# Side-chain swaps in a minibinder for ribonuclease VapC

The target was ribonuclease VapC from Actinomycetes.

Target sequence: MIYLDSSALLKLLHTEQDSDALENWLPLDVDWLSSELAWTEVLRATRRIDEDWLPEAMNLLRMLDLIPVTRPVLERAALIAAPVLRSPDAIHLATAELVRHGLTAFVSYDDRLDSAARAAGHPTFRPRDPSG

Starting binder sequence: QEFAEEALIRRLFELIQGFKKSVVKFKKDKGKKPRVSRVILRLAKRKIKVLLNFLNEKGILSQEEVEKYLKEI

A model of the two together, with the target as the first chain:
């Protein structure tokens, strides 16, 4: 299984630095997971970037296994020891902990979340364009 | 049990028809949003393959039937 946060999902939807590297690396033989919070984060960001992409953003999100934001997840997120981590990113990290044993990659292009996930022992990975 | 098998076969059919509709739609839109279209189609194809393997492991579909459906995607 791989976990993708909203920054990784947005990089697939919109052309940014490393978008091609991410697409080329993405394993097709595993489940793709995120939080249900990604529904709100990705769609709100897509509306700000270009509303014409809303149908594609919804279609991508429907292809993922979105893990519910439950009370246990929120309680775990509140206790994460990375004090600079904002609540949405803490929820992503707490959500990934539910599937830790099956997780082969944690993918985020947010530096704070990537660093916190690595410190928590998640298999972090950020595909990058060559020479970039 | 028979209801569960019928529901899974119906889900398989819906996934395959949905995949075919998406291929047609994304071919018309290919020059506009090619990356996300490729990703969505690849994920949809994977979901069909996973369900086909499950149905084969449960003895609901033969290997020949699985291969027949694979040719449709």
């Amino acid at each position: 299984m791989i976990y993708l946060d909203s920054s990784a999902l947005l990089k697939l939807l919109h052309t940014e630095q490393d978008s091609d590297a991410l697409e080329n690396w993405l394993p097709l033989d595993v489940d793709w997971l995120s939080s249900e919070l990604a529904w709100t984060e990705v769609l709100r960001a897509t509306r700000r970037i270009d509303e014409d992409w809303l149908p594609e953003a919804m279609n991508l999100l429907r292809m993922l296994d979105l893990i519910p934001v439950t009370r246990p997840v929120l309680e775990r997120a509140a206790l994460i020891a990375a004090p600079v981590l904002r609540s949405p990113d803490a929820i992503h990290l707490a959500t990934a902990e539910l599937v830790r044993h099956g997780l082969t990659a944690f993918v985020s292009y947010d530096d704070r979340l990537d660093s916190a996930a690595r410190a928590a022992g998640h298999p972090t990975f950020r595909p990058r364009d060559p020479s970039g | 049990q028979e209801f569960a098998e019928e529901a899974l076969i119906r889900r398989l059919f819906e996934l395959i028809q949905g995949f075919k509709k998406s291929v047609v739609k994304f071919k018309k839109d290919k020059g506009k949003k090619p990356r996300v279209s490729r990703v969505i189609l690849r994920l949809a194809k994977r979901k069909i393959k996973v369900l086909l393997n499950f149905l084969n492991e449960k003895g609901i579909l033969s290997q020949e039937e699985v291969e027949k459906y694979l040719k449709e995607i």

Every effect described here rests on a model's assessment of a predicted interface, so structures and outcomes alike were computed, not measured.

## 1. I40Y, R42E and L43F

Together, I40Y, R42E and L43F ranked worse than the starting design. All three lay in the binder's second helix. Tyr40 still rested on the target's Asn59 and Leu60, and Phe43 added target Leu28 to its existing partners, Trp32 and Met63. Glu42, however, gave up the arginine's salt bridge to target Glu23. The charge reversal was a plausible culprit, though the swaps could not be separated.

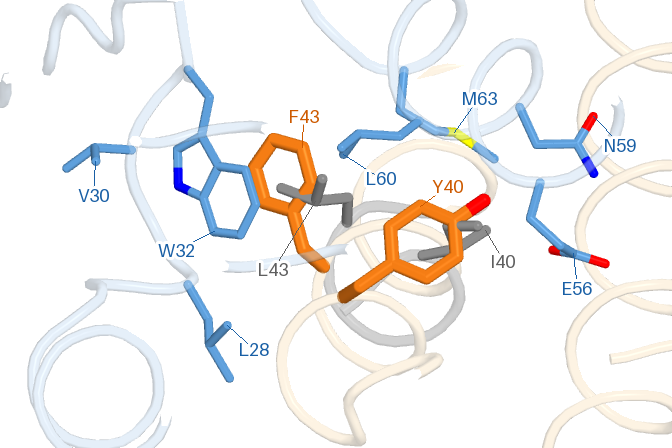
I40Y and L43F with target Trp32, Asn59, Leu60 and Met63, showing old side chains in gray, new ones in orange and target residues in blue. These views use one predicted model apiece and draw its polar contacts as dashes; only those that persist from model to model count as bonds in the text.

## 2. I73V

I73V strengthened the modelled interaction and became the running best. Neither side chain at the binder's last position made steady contact with the target. Elsewhere, binder Glu14 gained a salt bridge to target Arg62 and binder Ile40 reached target Met63, while binder Arg35 lost its hydrogen bond to target Thr15. Any benefit was presumably indirect.

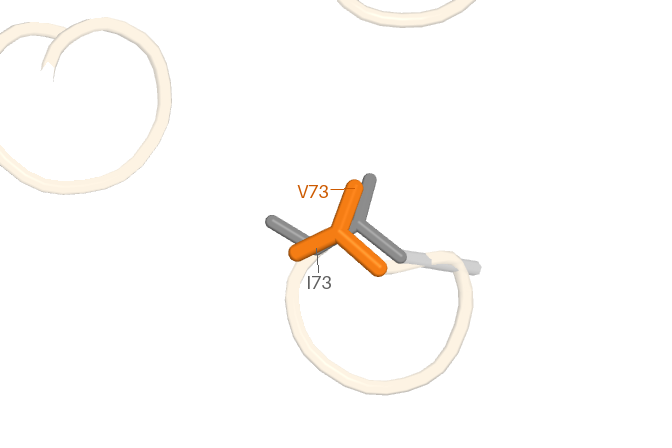
I73V, with the old binder laid onto the new pose and no target residue near enough to draw.

## 3. G18S

Predicted affinity was lower with G18S, and the swap was dropped. Gly18, in the binder's first helix, had formed a backbone hydrogen bond with target Asn59, whereas serine only grazed target Met63. Binder Arg11 and Glu14 also let go of target Arg62, although binder Lys25 gained a salt bridge to target Glu56. Glycine may have allowed a close approach that even a small side chain hindered.

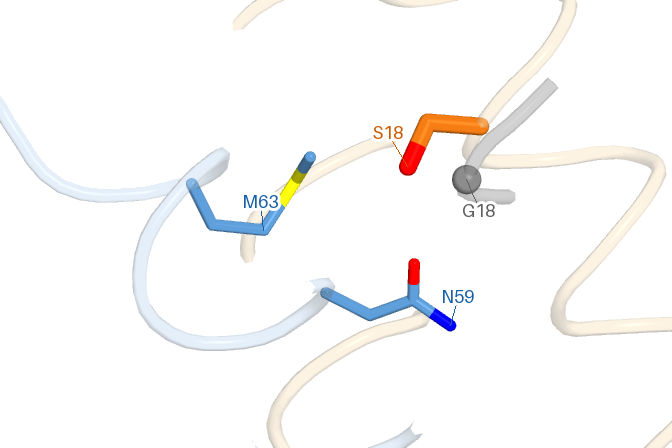
G18S with target Asn59 and Met63.

## 4. E14Y, V39W and R42L

The variant carrying E14Y, V39W and R42L ranked far worse, and the model could not place it reliably on the target. In the running best, binder Glu14 had paired with target Arg62, Arg42 had leaned on target Leu28, and Val39 had nestled among target Leu12, Leu28 and Trp32. Tryptophan may have been too large for that hydrophobic site, but two charged residues were removed at the same time.

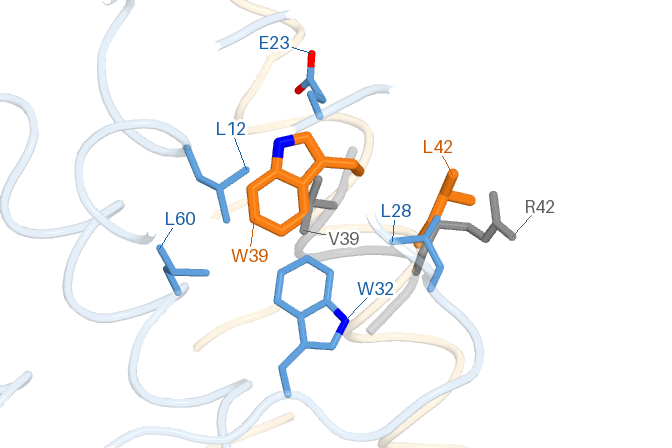
V39W and R42L with target Leu12, Glu23, Leu28, Trp32 and Leu60.

## 5. R11W, K33S and V39F

Combining R11W, K33S and V39F made the modelled interaction much weaker and left the binding mode uncertain. Binder Arg11 had donated a hydrogen bond to the backbone of target Arg62, while Lys33, in the binder's loop, had only brushed target Thr15 and Trp53. A second aromatic replacement for Val39 again suggested crowding near target Leu12 and Trp32, without proving it.

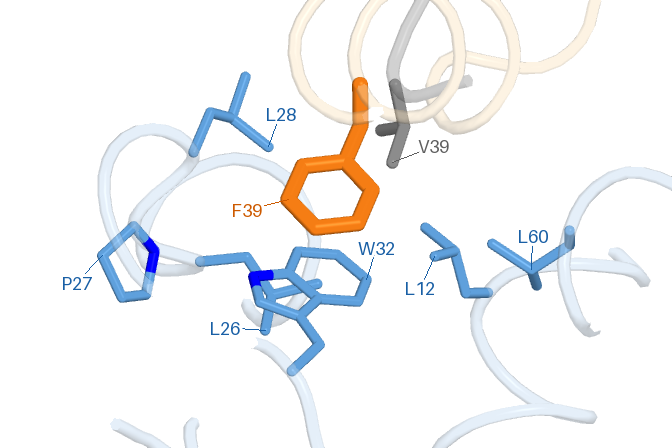
V39F, laid onto the earlier design's pose, with target Leu12, Leu28 and Trp32.

## 6. Q1S, Q17A and R46A

With Q1S, Q17A and R46A, predicted affinity rose, and all three swaps entered the running best. Binder positions 1 and 17 had no lasting target contact before or after. Arg46, in the second helix, had formed a salt bridge with target Asp31 and a hydrogen bond to the backbone of target Asp29. Alanine simply packed against target Leu28.

The pose shifted as well. Binder Lys25 paired with target Glu56 and binder Lys33 bonded to the backbone of target Asp52, while binder Arg11 and Glu14 released target Arg62. Shortening residue 46 may have let the helix settle differently, but no swap was isolated. A similar exchange of contacts had accompanied G18S, so that exchange alone did not explain the gain.

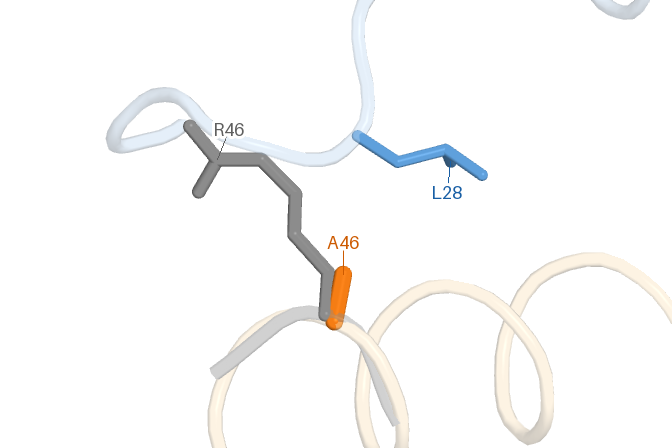
R46A beside target Leu28, with the old binder laid onto the new pose.

## 7. V39I

V39I left the ranking essentially unchanged and was not kept. Like valine, isoleucine sat against the target's Leu12, Glu23 and Trp32. The site apparently had room for one more carbon on a branched aliphatic side chain but offered no reward for it.

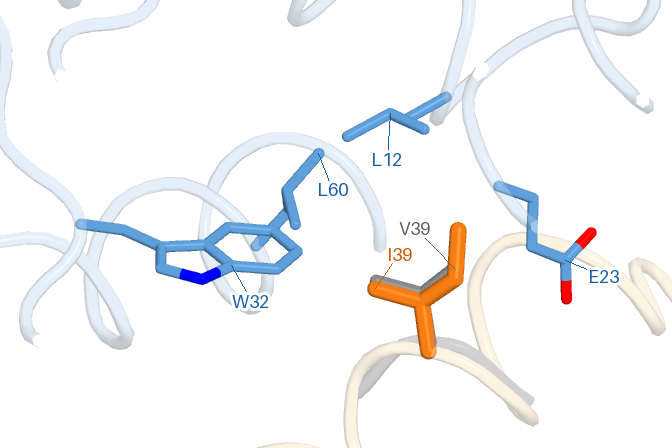
V39I with target Leu12, Glu23, Trp32 and Leu60.

## 8. I40T

The modelled interaction got weaker with I40T. Binder Ile40 had spanned Asn59, Leu60 and Met63 on a target helix, and threonine reached only Leu60. A shorter, more polar side chain was probably a poor cover for this largely hydrophobic patch.

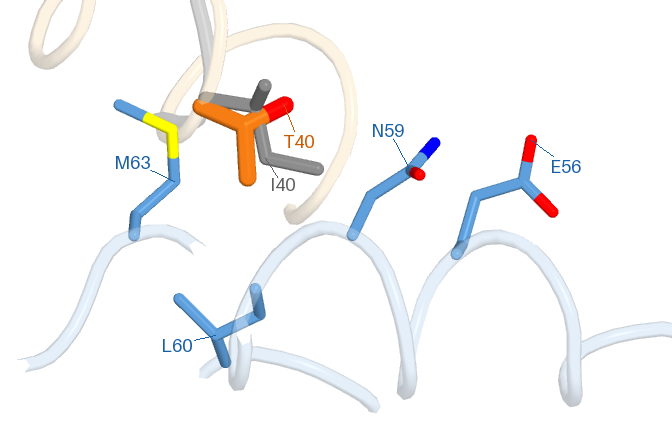
I40T with target Glu56, Asn59, Leu60 and Met63.

## 9. R42E

R42E on its own lowered predicted affinity sharply. Binder residue 42 still touched target Leu28, but its salt bridge to target Glu23 disappeared. The swap put a negative charge near an acidic partner, so repulsion probably added to the lost attraction. This supported the suspicion raised by the first variant.

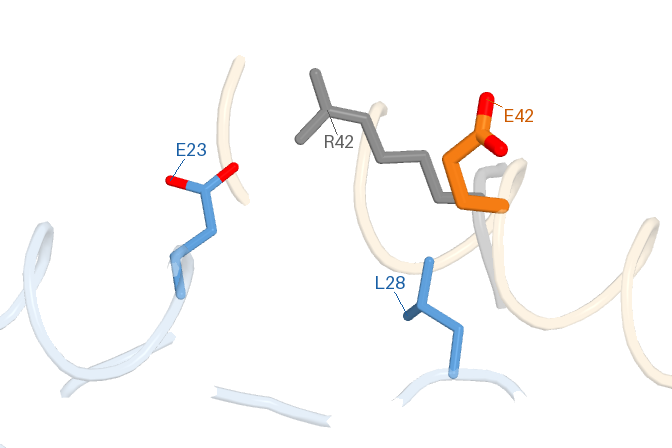
R42E with target Glu23 and Leu28.

## 10. K33R, I40E and A46P

K33R, I40E and A46P together ranked far below the running best, with no dependable placement on the target. Binder Lys33 had been bridging to target Asp52 and Glu56 while lying against Trp53, and arginine at least preserved its charge. The other swaps looked harsher: glutamate brought a charge to the patch around target Leu60 and Met63, and proline removed a backbone hydrogen-bond donor within the binder's second helix. Either could have contributed.

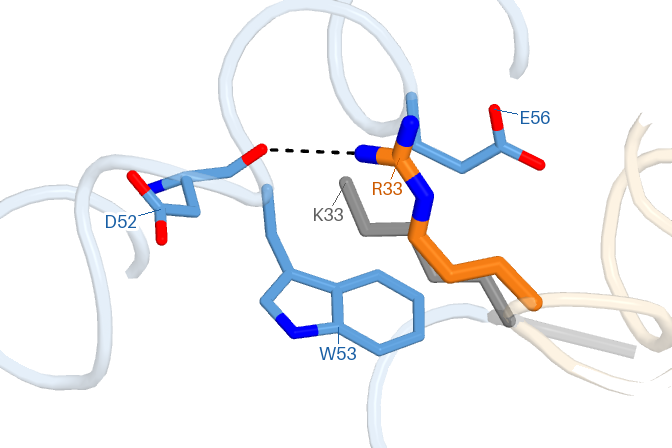
K33R with target Asp52, Trp53 and Glu56.

## 11. I40V

I40V ranked worse, even though binder Val40 still touched the target's Asn59, Leu60 and Met63. Valine is nonpolar, so the polarity of threonine could not account for both results at this position. More likely, both shorter side chains filled the space less completely than isoleucine.

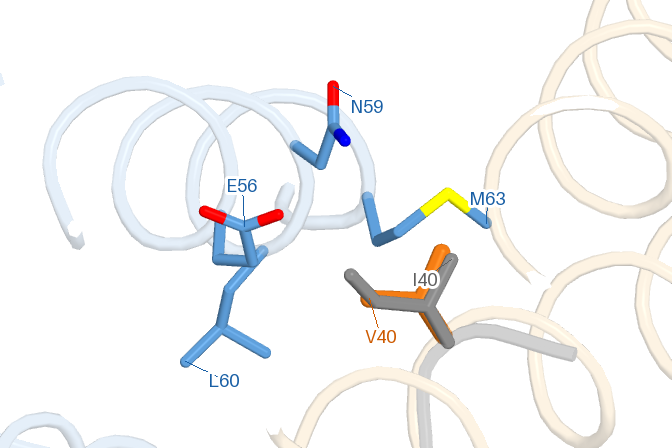
I40V with target Glu56, Asn59, Leu60 and Met63.

## 12. S22F

S22F raised predicted affinity and was carried into the running best. Ser22, in the binder's first helix, had made no steady contact, whereas phenylalanine reached the target's Asn59 and Met63. The ring probably buried more of the surface already partly covered by binder Ile40, bringing both binder helices onto the same patch.

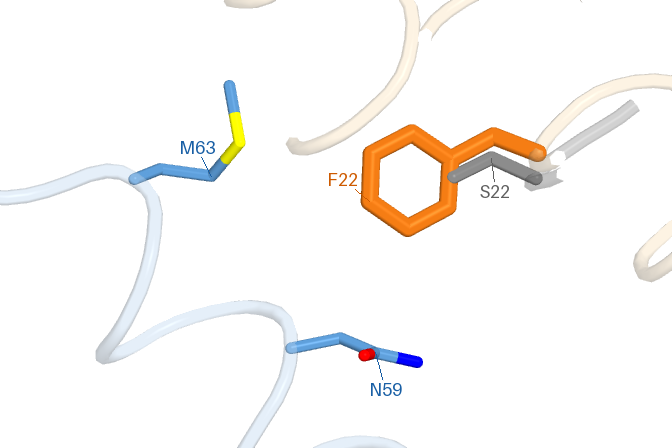
S22F with target Asn59 and Met63.

## 13. L51A

The modelled interaction became far weaker with L51A. Neither leucine nor alanine at this second-helix position was in regular contact with the target, yet binder Lys25 lost its salt bridge to target Glu56. Leu51 may have helped hold the binder's helices in register, although the interface contacts alone did not explain so large an effect.

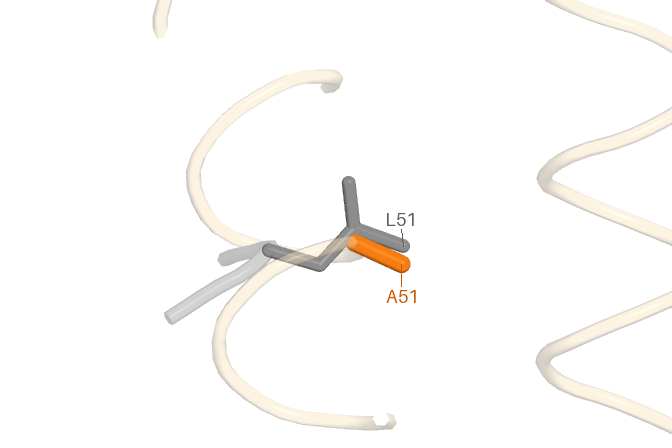
L51A, with no target residue close enough to draw.

## 14. F22Y, R35K and R42Q

Predicted affinity fell steeply with F22Y, R35K and R42Q. Binder Tyr22 gained a hydrogen bond to target Glu56 but left Met63. Binder Arg35 had made salt bridges to target Asp20 and Glu23, plus hydrogen bonds to Thr15 and the Ser19 backbone. Of these polar links, lysine kept only the one to Asp20. Binder Gln42 lost the bridge to target Glu23, and binder Lys33 parted from target Asp52.

Arginine's broad guanidinium group can serve several partners at once, which may be why lysine kept so little of the network. The blame could not be assigned to one swap.

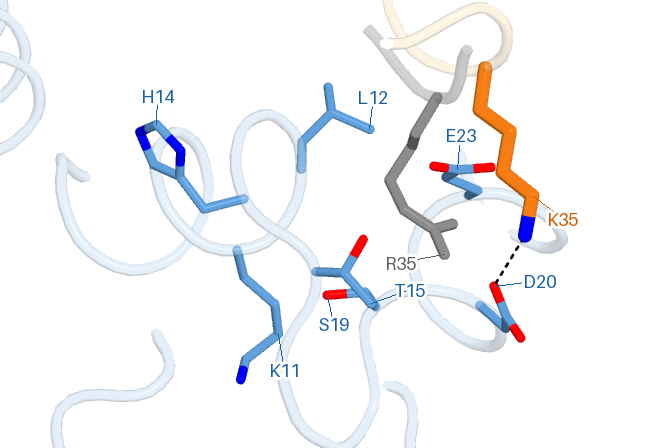
R35K with target Leu12, Thr15, Ser19, Asp20 and Glu23.

## 15. V39P, L43K and A44S

The set V39P, L43K and A44S ranked much worse and yielded no trustworthy pose. Binder Val39 and Leu43 had shared the target's Trp32, with Leu43 also covering Leu28 and Met63, while binder Ala44 had only skimmed Met63. Proline may have distorted the helix, and lysine would have carried a charge into a hydrophobic contact.

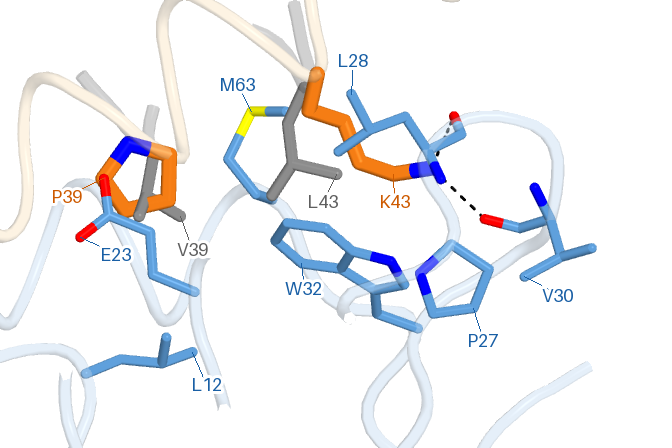
L43K and V39P with target Leu12, Leu28, Trp32 and Met63.

## 16. F22M, R35W and I40V

F22M, R35W and I40V greatly weakened the modelled interaction, and no convincing binding mode emerged. Tryptophan could not have reproduced binder Arg35's salt bridges to target Asp20 and Glu23. Methionine replaced the ring lying on target Asn59 and Met63, and I40V had already ranked worse alone. The losses may have compounded.

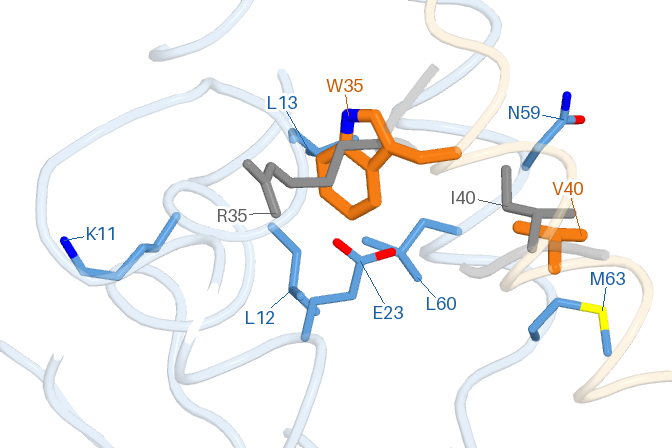
R35W and I40V with target Leu12, Glu23, Asn59, Leu60 and Met63.

## 17. I40L

I40L ranked about level with the running best, which kept its isoleucine. Binder Leu40 held on to target Asn59 and Leu60 but not Met63, and binder Val36 and Arg42 each lost a packing contact. Valine had kept all three partners and fared worse, so nonpolar bulk seemed to matter more here than the exact set of neighbours.

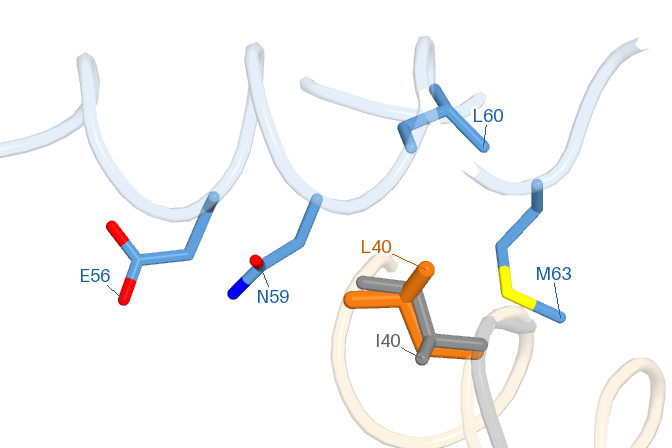
I40L with target Glu56, Asn59, Leu60 and Met63.

## 18. K21F

K21F gave a lower predicted affinity. Neither side chain at this first-helix position engaged the target steadily, and the adjacent binder Phe22 lost its contact with target Met63. The new ring apparently disturbed its neighbour while finding no partner of its own.

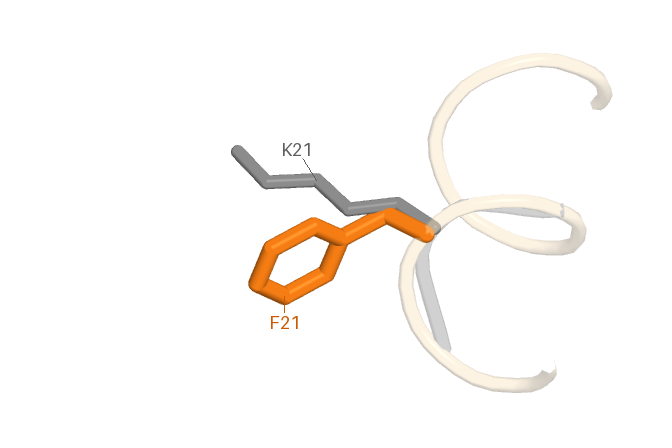
K21F, with no target residue within drawing range.

## 19. V24E

V24E made no appreciable difference to the modelled interaction and was not adopted. Position 24, in the binder's first helix, had no consistent target contact with either residue, which probably explained its tolerance of a new charge.

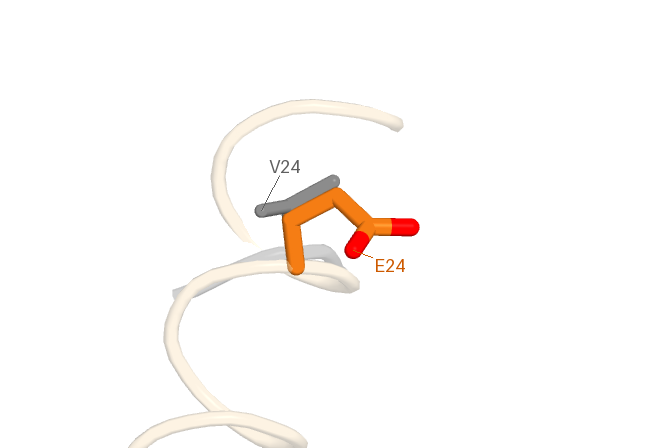
V24E, with no target residue near enough to be shown.

## The final design and what the target asks of a binder

The best design overall was the S22F variant, which also carried Q1S, Q17A, R46A and I73V. It ranked far better than the start, and its interface was predicted with confidence.

Final binder sequence: SEFAEEALIRRLFELIAGFKKFVVKFKKDKGKKPRVSRVILRLAKAKIKVLLNFLNEKGILSQEEVEKYLKEV

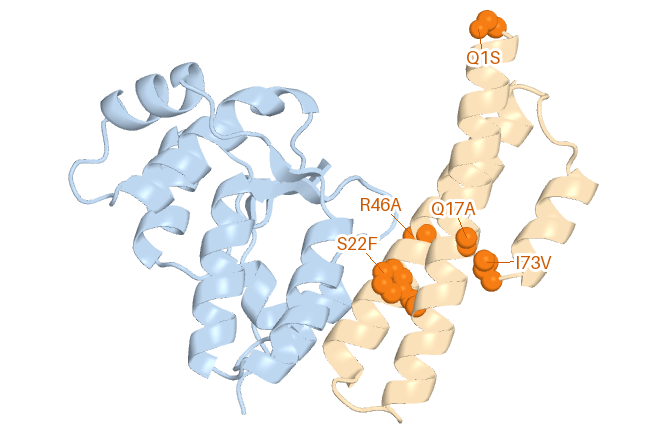
The final complex, with the target in pale blue, the binder in pale orange and the side chains that differ from the start as orange spheres.

The predictions favored a hydrophobic centre, supplied mainly by the binder's second helix. Val36, Val39, Ile40 and Leu43 covered the target's Leu12, Leu13, Leu28, Trp32, Trp53, Leu60 and Met63. Position 39 accepted valine or isoleucine, and position 40 did best with isoleucine or leucine. Phenylalanine at 22 extended the cover over target Asn59 and Met63. Alanine sufficed at 46, though it was never tested alone.

Around that centre, the favored designs met target acids with positive charges. Binder Arg35 paired with target Asp20 and Glu23, Arg38 and Arg42 with Glu23, Lys33 with Asp52 and Glu56, and Lys25 with Glu56. The direct evidence was clearest for Arg42.

The predictions argued against an acid at binder position 42, shorter side chains at 40, serine at 18, phenylalanine at 21, and trimming Leu51 despite its lack of steady target contact. Aromatics at 39, charges at 40 or 43, prolines in the second helix and replacements for Arg35 also looked unfavorable, but were tried only alongside other swaps.